User: The target is CutA, the divalent-cation tolerance protein from Vibrio, and the binder is an antibody Fv.

Target sequence: MTETPFCMVLTTINSQEGCQAIVSRLLSAQLVACIQTLPINSHYRWEGEICTDQEILLLMKTQSRHYQAVELAIREVHSYEIPQIIQIPVMDGFQAYLHWIETVTLHPEERG

Starting design: VH: QVQLVQSGAEVKKPGESVKVSCKASGYNVTDYEMHWVRQAPGQGLEWMGWIDFKYGAKQYNEKFKGRVTITADKSTSTAYMELSSLRSEDTAVYYCARQNAAFDYWGQGTTVTVSS VL: DIQMTQSPSSLSASVGDRVTITCKASQNVLYLLAWYQQKPGKAPKLLISSADDLESGVPSRFSGSGSGTDFTLTISSLQPEDFATYFCQQTLLLPLTFGQGTKVEIK

This is the structural model for those sequences.
């Protein structure tokens, strides 16, 4: 029930160029504190078929209040028609790390 | 101290190209996007595009229909904006600006005059 | 494209007056809204980011408020050096867009 103040955001993309655009836009806008990237193999249904692709998974850490802005910013630069963009609430963590997320993203204390 | 220094004023004829430089100092250029914004005389501000120095990622305002090219040279901490096929409507002051959430530092501006 | 509309286009006020400038976005820009001051012959200067975050070194008489589509810049007590044109800018969606500007004249 209690809204958690921190979250992870996940997205995937199939090119280094797309990954770099997402990383640049989000960090420059101070919408996320950290973006970790990981090469992955994806298996999914698309247009009646099971597709297999090599992709890059982006794991972003930020404040939950920035999720909507993060999602919109990703969509602006993402090449997919229907990209994976999902929020995972952070239930708890090392408090110094969570505080750091707050200090390096937009306006940590004043949201109206 | 953060400083963005742009190249000097230019006078051009319609159909020519102009390339404006923006040299950054006082910070690590790979940490921020560089944006280009222009302002026609007595008019508002119009965003042209952005580039980052780390990856070379970039996007342009579609209004310029492939006439704009933005580049960056990390070794000289200098960004460039080239506008081709100039028209009289392109007469404006051209600014570079650093993005740190918003545009916190701006170049002094480069006046480009397009006249026949 | 997100259109940013400022009101009024110009105003005249006396030193000490409270001045209010509004900015309306054509669609929701959340809190990603900046305000700039521009004096003649100079580049814009950032006053406020994230709708209400006052930039370091900017006098406290400047304040911002709003979210979504409706935003306000307030100068609580106008000073002679505040004669300028003020612009809002949305920083959420590309192309980034600015309001048409509000010219503040001091009598």
């Amino acid at each position: 029930m209690t809204e958690t103040p921190f979250c992870m955001v996940l997205t995937t993309i199939n090119s280094q160029e797309g990954c770099q655009a997402i990383v640049s836009r989000l960090l420059s806008a101070q919408l996320v504190a950290c973006i970790q990237t990981l090469p992955i193999n994806s298996h999914y249904r698309w247009e009646g078929e099971i597709c297999t692709d090599q992709e890059i998974l982006l794991l972003m850490k930020t404040q939950s209040r920035h999720y909507q802005a993060v999602e919109l910013a990703i969509r602006e630069v993402h090449s997919y028609e229907i990209p994976q963009i999902i929020q995972i609430p952070v239930m708890d963590g090392f408090q110094a790390y969570l505080h750091w997320i707050e200090t390096v993203t937009l306006h940590p204390e004043e949201r109206g | 101290q953060v400083q963005l220094v742009q190249s000097g004023a230019e006078v051009k004829k319609p159909g020519e190209s102009v390339k404006v430089s923006c040299k950054a100092s006082g910070y690590n250029v790979t940490d921020y996007e560089m944006h280009w914004v222009r302002q026609a005389p007595g008019q508002g501000l119009e965003w042209m595009g952005w580039i980052d120095f780390k990856y070379g990622a970039k996007q342009y305002n579609e209004k310029f229909k492939g006439r704009v090219t933005i580049t960056a040279d990390k070794s000289t901490s200098t960004a460039y904006m080239e506008l081709s096929s100039l028209r009289s409507e392109d007469t404006a002051v051209y600014y570079c600006a650093r993005q740190n959430a918003a545009f916190d530092y701006w170049g002094q501006g480069t006046t480009v005059t397009v006249s026949s | 494209d997100i259109q940013m509309t400022q009101s009024p286009s110009s105003l005249s006020a006396s030193v000490g007056d409270r001045v209010t400038i509004t900015c309306k976005a054509s669609q929701n820009v959340l809190y990603l809204l900046a305000w700039y001051q521009q004096k003649p012959g100079k580049a814009p200067k950032l006053l406020i980011s994230s709708a209400d975050d006052l930039e370091s070194g900017v006098p406290s008489r400047f304040s911002g408020s709003g979210s979504g589509t409706d935003f306000t810049l307030t100068i609580s007590s106008l000073q002679p050096e505040d004669f300028a044109t003020y612009f809002c800018q949305q920083t959420l969606l590309l192309p980034l867009t600015f309001g048409q500007g509000t010219k503040v004249e001091i009598k």

How does the antibody sit on it?

Expert: Every structure, and every gain, loss or tie in binding, is a computed estimate rather than a measurement. H: and L: mark the antibody's heavy and light chains, each numbered sequentially, and residues without a prefix belong to the target.

The heavy chain covers the target helix around Ser24 and Arg25. H:Glu33 and H:Asp52 hydrogen-bond to Ser24, while Arg25 forms a salt bridge with H:Glu33 and a hydrogen bond with H:Gln99. H:Trp50 lies against both target residues, and H:Tyr55 and H:Ala57 meet Gln20. In CDR-H3, H:Asn100 hydrogen-bonds to Gln30, and H:Ala101 pairs its backbone with that of Ser28.

The light chain covers a second helical stretch. L:Tyr31 hydrogen-bonds to His66 and rests against it and Leu106. L:Leu30, L:Leu92 and L:Leu93 line the surface from Gln68 to Glu76, and the backbone of L:Leu94 bonds to Glu76.

User: Can I order L:Y31E without worrying about losing binding?

Expert: No, predicted binding drops sharply. Glutamate replaces the CDR-L1 ring lying against His66 and Leu106 with a shorter, charged side chain, and the mutant has no reliable docked position. Losing that aromatic surface and its hydrogen bond is the likely cause. The tyrosine stays.

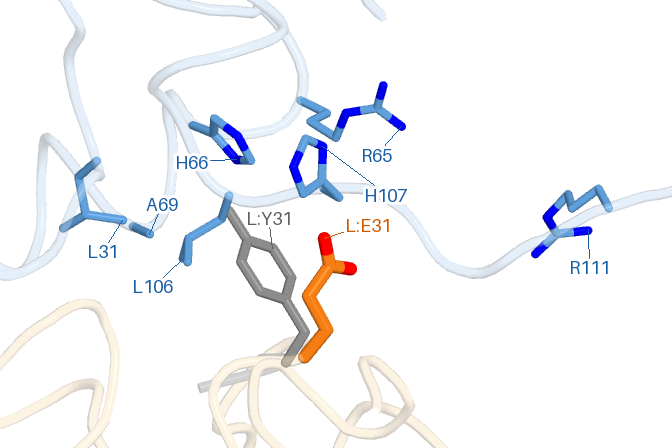
L:Y31E near target His66 and Leu106, with the old side chain gray, the new one orange and target residues blue. These views use one predicted model apiece and draw its polar contacts as dashes; some don't hold up in repeat predictions, and the text doesn't count them.

User: Tighter or looser binding after H:Y55R, H:N100I and L:Y31R?

Expert: Much looser, by prediction. The edits replace the side chains meeting Gln20, Gln30 and His66, and no convincing complex emerges. Isoleucine cannot make asparagine's side-chain hydrogen bond, and both tyrosine rings are gone, so the blame cannot be assigned to one edit. None is kept.

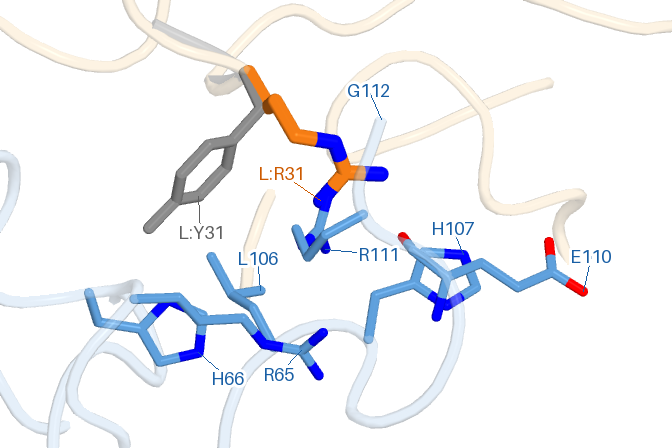
L:Y31R laid onto the earlier design's pose, near target Arg65, His66 and Leu106.

User: Does L:D53G tend to improve or spoil binding?

Expert: It seems to do neither in the predictions. L:Asp53 in CDR-L2 only grazes His107, and glycine makes no lasting contact, although neighbouring L:Asp52 now meets Pro108. The side chain apparently contributes little. The starting design remains the best design so far.

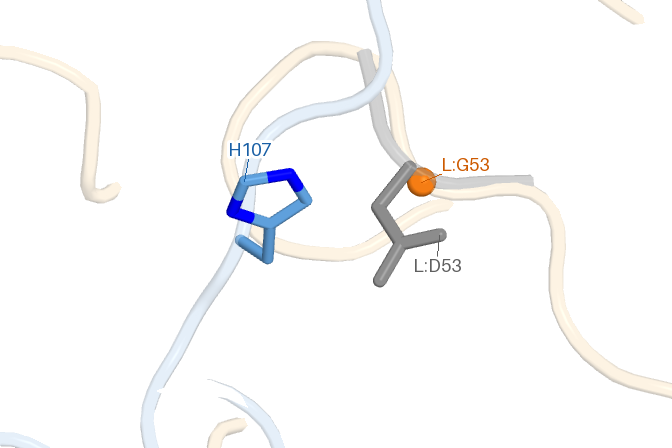
L:D53G beside target His107.

User: State whether L:D52L is favourable or unfavourable for binding.

Expert: Neither; the computed effect looks neutral. The aspartate brushes His107 and Arg111 in the target's C-terminal loop, whereas leucine lies against Glu109 and Glu110. A hydrophobic side chain probably earns little from such charged partners. The edit is dropped.

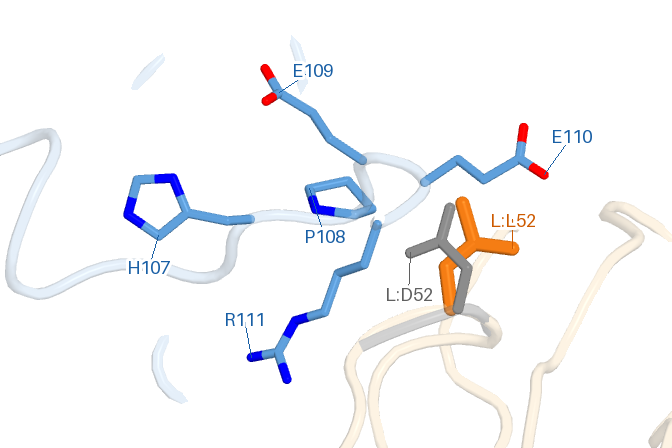
L:D52L beside the target stretch from His107 to Arg111.

User: Is L:Y31L an upgrade?

Expert: No, it is a large predicted downgrade, and the antibody can no longer be placed with confidence. Leucine is hydrophobic but has neither a flat ring for His66 and Leu106 nor a hydroxyl for hydrogen bonding. Together with the glutamate result, this suggests the site needs something specific to tyrosine, which stays.

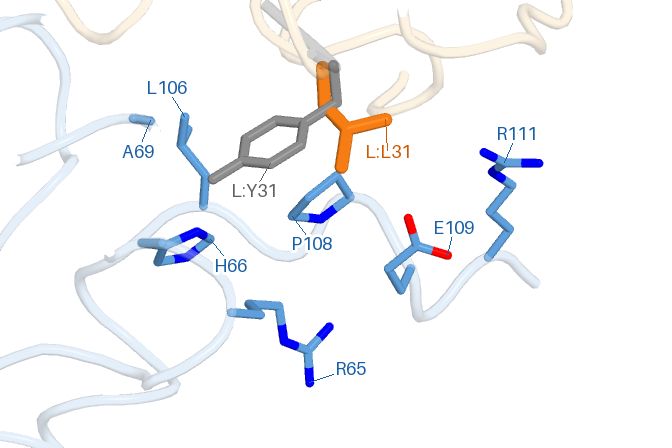
L:Y31L near target His66, Ala69 and Leu106.

User: Can I order L:Y31R, L:L93A and L:L94R together without losing binding?

Expert: No, binding is expected to fall steeply. Besides losing the tyrosine at His66, this mutant alters both CDR-L3 leucines at Glu76, and no dependable binding mode remains. Arginine near a glutamate may look attractive, but nothing here shows a salt bridge forming. All three edits are discarded.

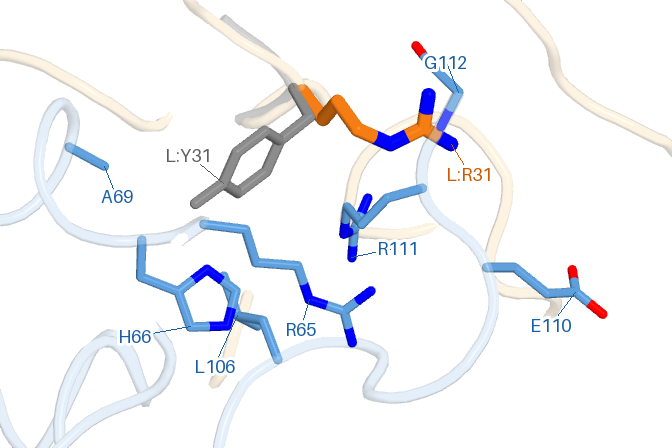
L:Y31R laid onto the earlier design's pose, near target His66, Ala69 and Leu106.

User: Tighter or looser after H:A57Q, L:S50D and L:L93I?

Expert: Neither, really, as modelled. H:Gln57 reaches further than alanine, touching Glu17 and Ala21 and hydrogen-bonding to Gln20. L:Asp50 settles against Leu106, which serine only skims, and L:Ile93 keeps the contact with Glu76. The new polar contacts may merely repay the cost of displacing water. The starting design is still the best design so far.

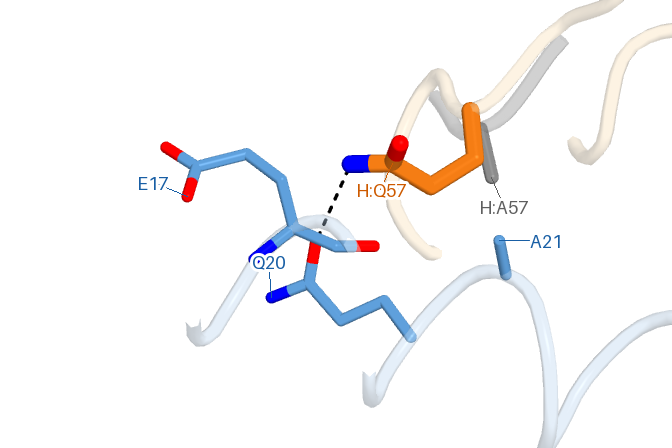
H:A57Q beside target Glu17, Gln20 and Ala21.

User: Does H:Y32Q tend to improve or spoil binding?

Expert: It tends to improve predicted binding. Tyrosine and glutamine at this CDR-H1 position both make only glancing contact with Ser28, so the contacts do not explain the gain. This mutant becomes the best design so far.

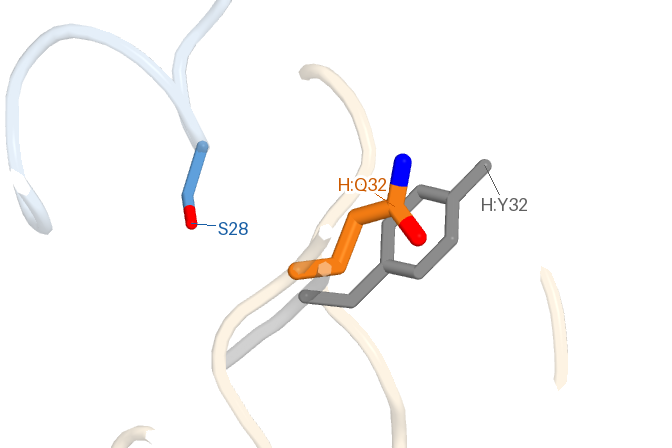
H:Y32Q beside target Ser28.

User: State whether adding L:L32H, L:L54H and L:S56K is favourable or unfavourable.

Expert: Strongly unfavourable in the prediction, with no trustworthy docked arrangement. In the best design so far, L:Leu32 nestles against target Leu31 and Leu106, while the other two positions have no stable contact. Putting polar histidine into that leucine cluster is a plausible cause, though it is not tested alone. The edits are not kept.

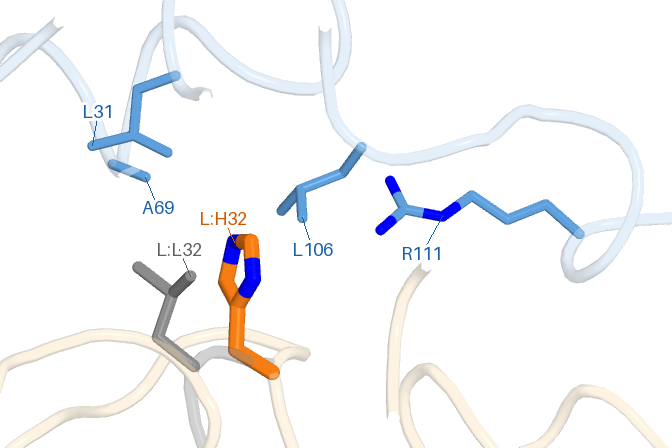
L:L32H near target Leu31, Ala69 and Leu106.

User: Is the combination of L:D52Q, L:E55N and L:L94K an upgrade?

Expert: No, a predicted downgrade. L:Gln52 trades a faint touch on His107 for contact with Pro108 and Glu109, and L:Asn55 stays out of the interface. L:Lys94 keeps the backbone bond to Glu76 and also leans on that residue. However, H:Gln99 loses its contact with Ser28, and L:Leu92 leaves Ala69. Those losses may outweigh the additions, and the set is dropped.

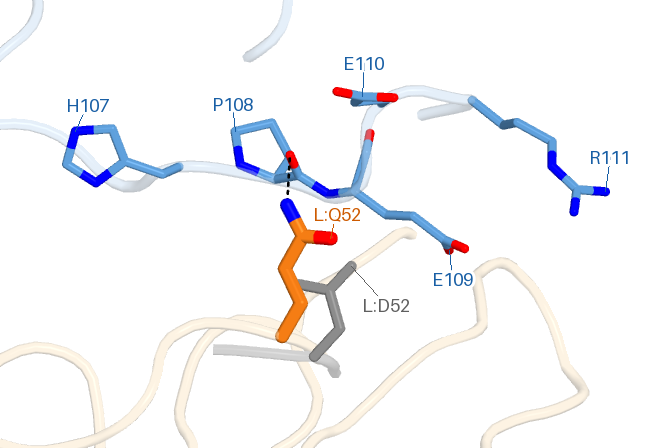
L:D52Q near target His107, Pro108 and Glu109.

User: Can I order H:Y55F, L:Y31I and L:L94Y without worrying about binding?

Expert: No, computed binding drops heavily, and the mutant finds no reliable position. The original residues meet Gln20, His66 and Glu76 respectively. The earlier single edits make the loss of L:Tyr31 the main suspect, so this says little about the other two changes. None carries forward.

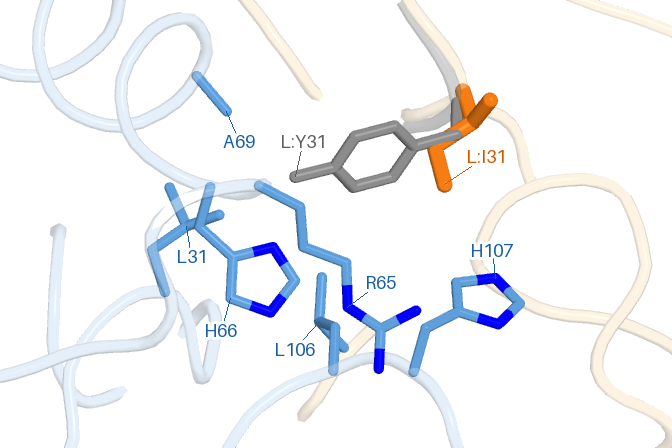
L:Y31I laid onto the earlier design's pose, near target His66 and Leu106.

User: Tighter or looser binding after H:Y55W?

Expert: Tighter, by prediction. Tyrosine at this CDR-H2 position rests on Gln20, and tryptophan keeps that contact while extending to Val23. Its larger ring probably buries more nonpolar surface on the helix. H:Y55W joins H:Y32Q in the best design so far.

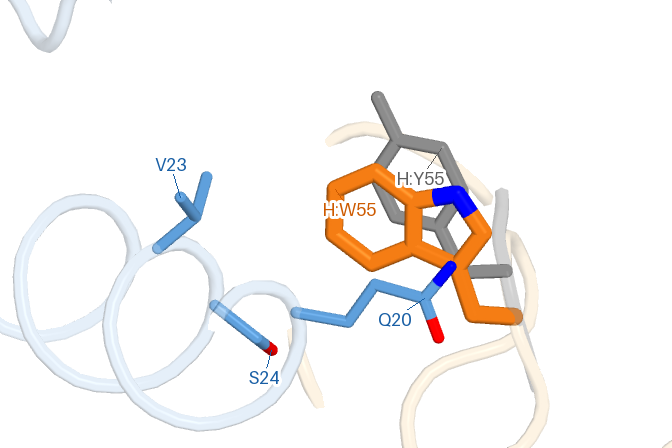
H:Y55W beside target Gln20, Val23 and Ser24.

User: Do H:E33V, L:T91L and L:L94F together tend to improve or spoil binding?

Expert: They tend to improve it in the model. H:Val33 stays against Ser24 and Ser28 but gives up glutamate's hydrogen bond to Ser24 and salt bridge to Arg25. That arginine also loses H:Trp50 and H:Gln99, and engages the light chain instead. L:Phe94 lies against it and Glu76, retaining the backbone bond to Glu76, and L:Leu92 gains a backbone hydrogen bond to Arg25. L:Leu91, like threonine, only brushes the arginine, and elsewhere H:Ala57 picks up Ala21.

The new surroundings of Arg25 may compensate for the salt bridge, but no single edit can be credited. All three carry forward.

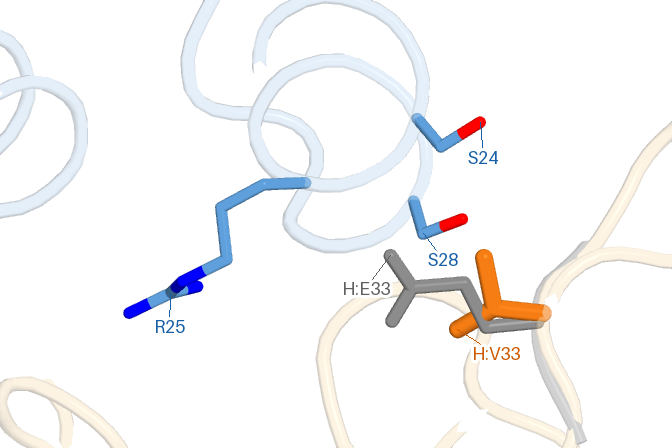
H:E33V beside target Ser24, Arg25 and Ser28.

User: State whether adding H:Q59W, H:A101G and L:L96F is favourable or unfavourable.

Expert: Favourable for predicted binding. H:Trp59 sits against Val77, which glutamine hardly reaches, and L:Phe94 now touches it too. L:Phe96 meets Arg25, where leucine has no steady partner. H:Gly101 loses alanine's contact with Gln30 but preserves the backbone bond to Ser28, and L:Leu32 parts from target Leu31. Added aromatic cover over Arg25 and Val77 plausibly drives the gain, though the edits are not separated. All three enter the best design so far.

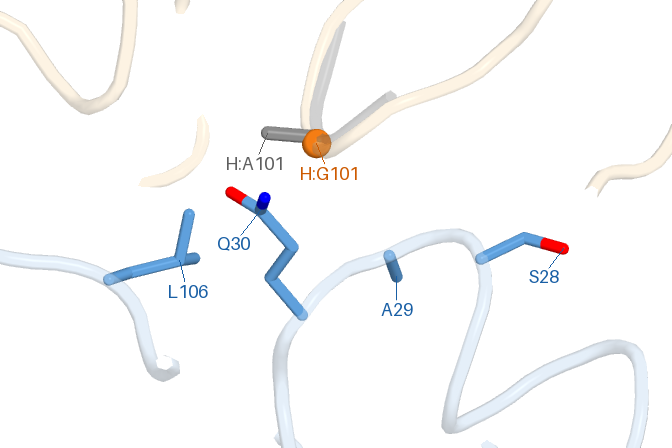
H:A101G near target Ser28, Ala29 and Gln30.

User: Is the set H:V33I, L:Y31R and L:F94Y an upgrade?

Expert: No, it is modelled as a downgrade. L:Tyr31 by now hydrogen-bonds to His66 and the Arg65 backbone and touches Leu106 and Pro108, and arginine holds none of these contacts. H:Ile33 keeps Ser28 but loses Ser24, and L:Ser50 loses Pro108. L:Tyr94 adds a hydrogen bond to Arg25, apparently too little to compensate. The edits are not kept.

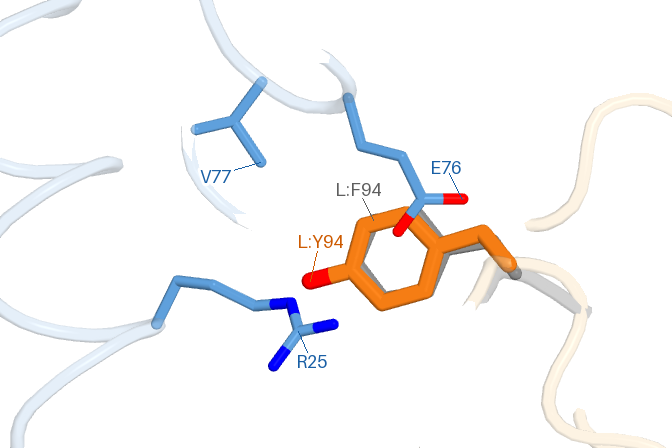
L:F94Y beside target Arg25, Glu76 and Val77.

User: Which design is best overall?

Expert: It is the one carrying H:Y32Q, H:E33V, H:Y55W, H:Q59W, H:A101G, L:T91L, L:L94F and L:L96F. It is predicted to bind far better than the starting design, with a confidently modelled interface.

Final design: VH: QVQLVQSGAEVKKPGESVKVSCKASGYNVTDQVMHWVRQAPGQGLEWMGWIDFKWGAKWYNEKFKGRVTITADKSTSTAYMELSSLRSEDTAVYYCARQNGAFDYWGQGTTVTVSS VL: DIQMTQSPSSLSASVGDRVTITCKASQNVLYLLAWYQQKPGKAPKLLISSADDLESGVPSRFSGSGSGTDFTLTISSLQPEDFATYFCQQLLLFPFTFGQGTKVEIK

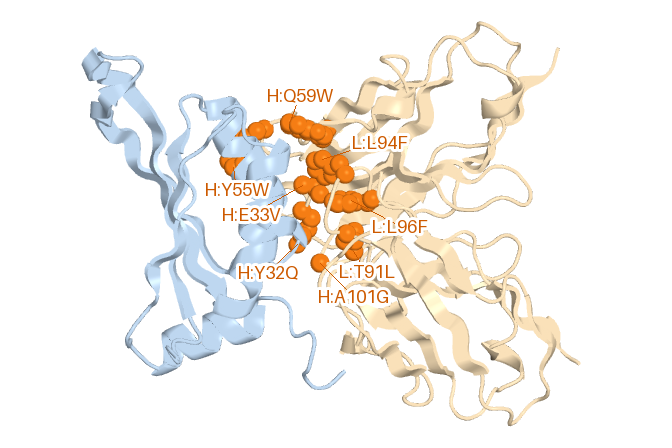
The whole final complex, with the target pale blue, the binder pale orange and side chains that differ from the start as orange spheres.

User: What does this target want from a binder?

Expert: The predictions most clearly favour keeping L:Tyr31 against His66 and Leu106, since every mutant replacing it fares worse. They also favour tryptophan at H:55 over Gln20 and Val23, and glutamine at H:32 for reasons the contacts leave open.

Around Arg25, Glu76 and Val77, they favour the aromatic rings of L:Phe94, L:Phe96 and H:Trp59, with compact H:Val33 against Ser24 and Ser28, though this evidence comes from combined edits. The favoured design also has hydrogen bonds from H:Asp52 to Ser24 and H:Asn100 to Gln30, backbone bonds from H:Gly101, L:Leu92 and L:Phe94, and leucines along Gln68, Ala69 and Leu72.

The predictions give no reward for extra contacts between CDR-L2 and the target's C-terminal loop in the mutants that edit it. Less certainly, because each comes with other edits, they argue against histidine at L:32 and a positive charge at L:94.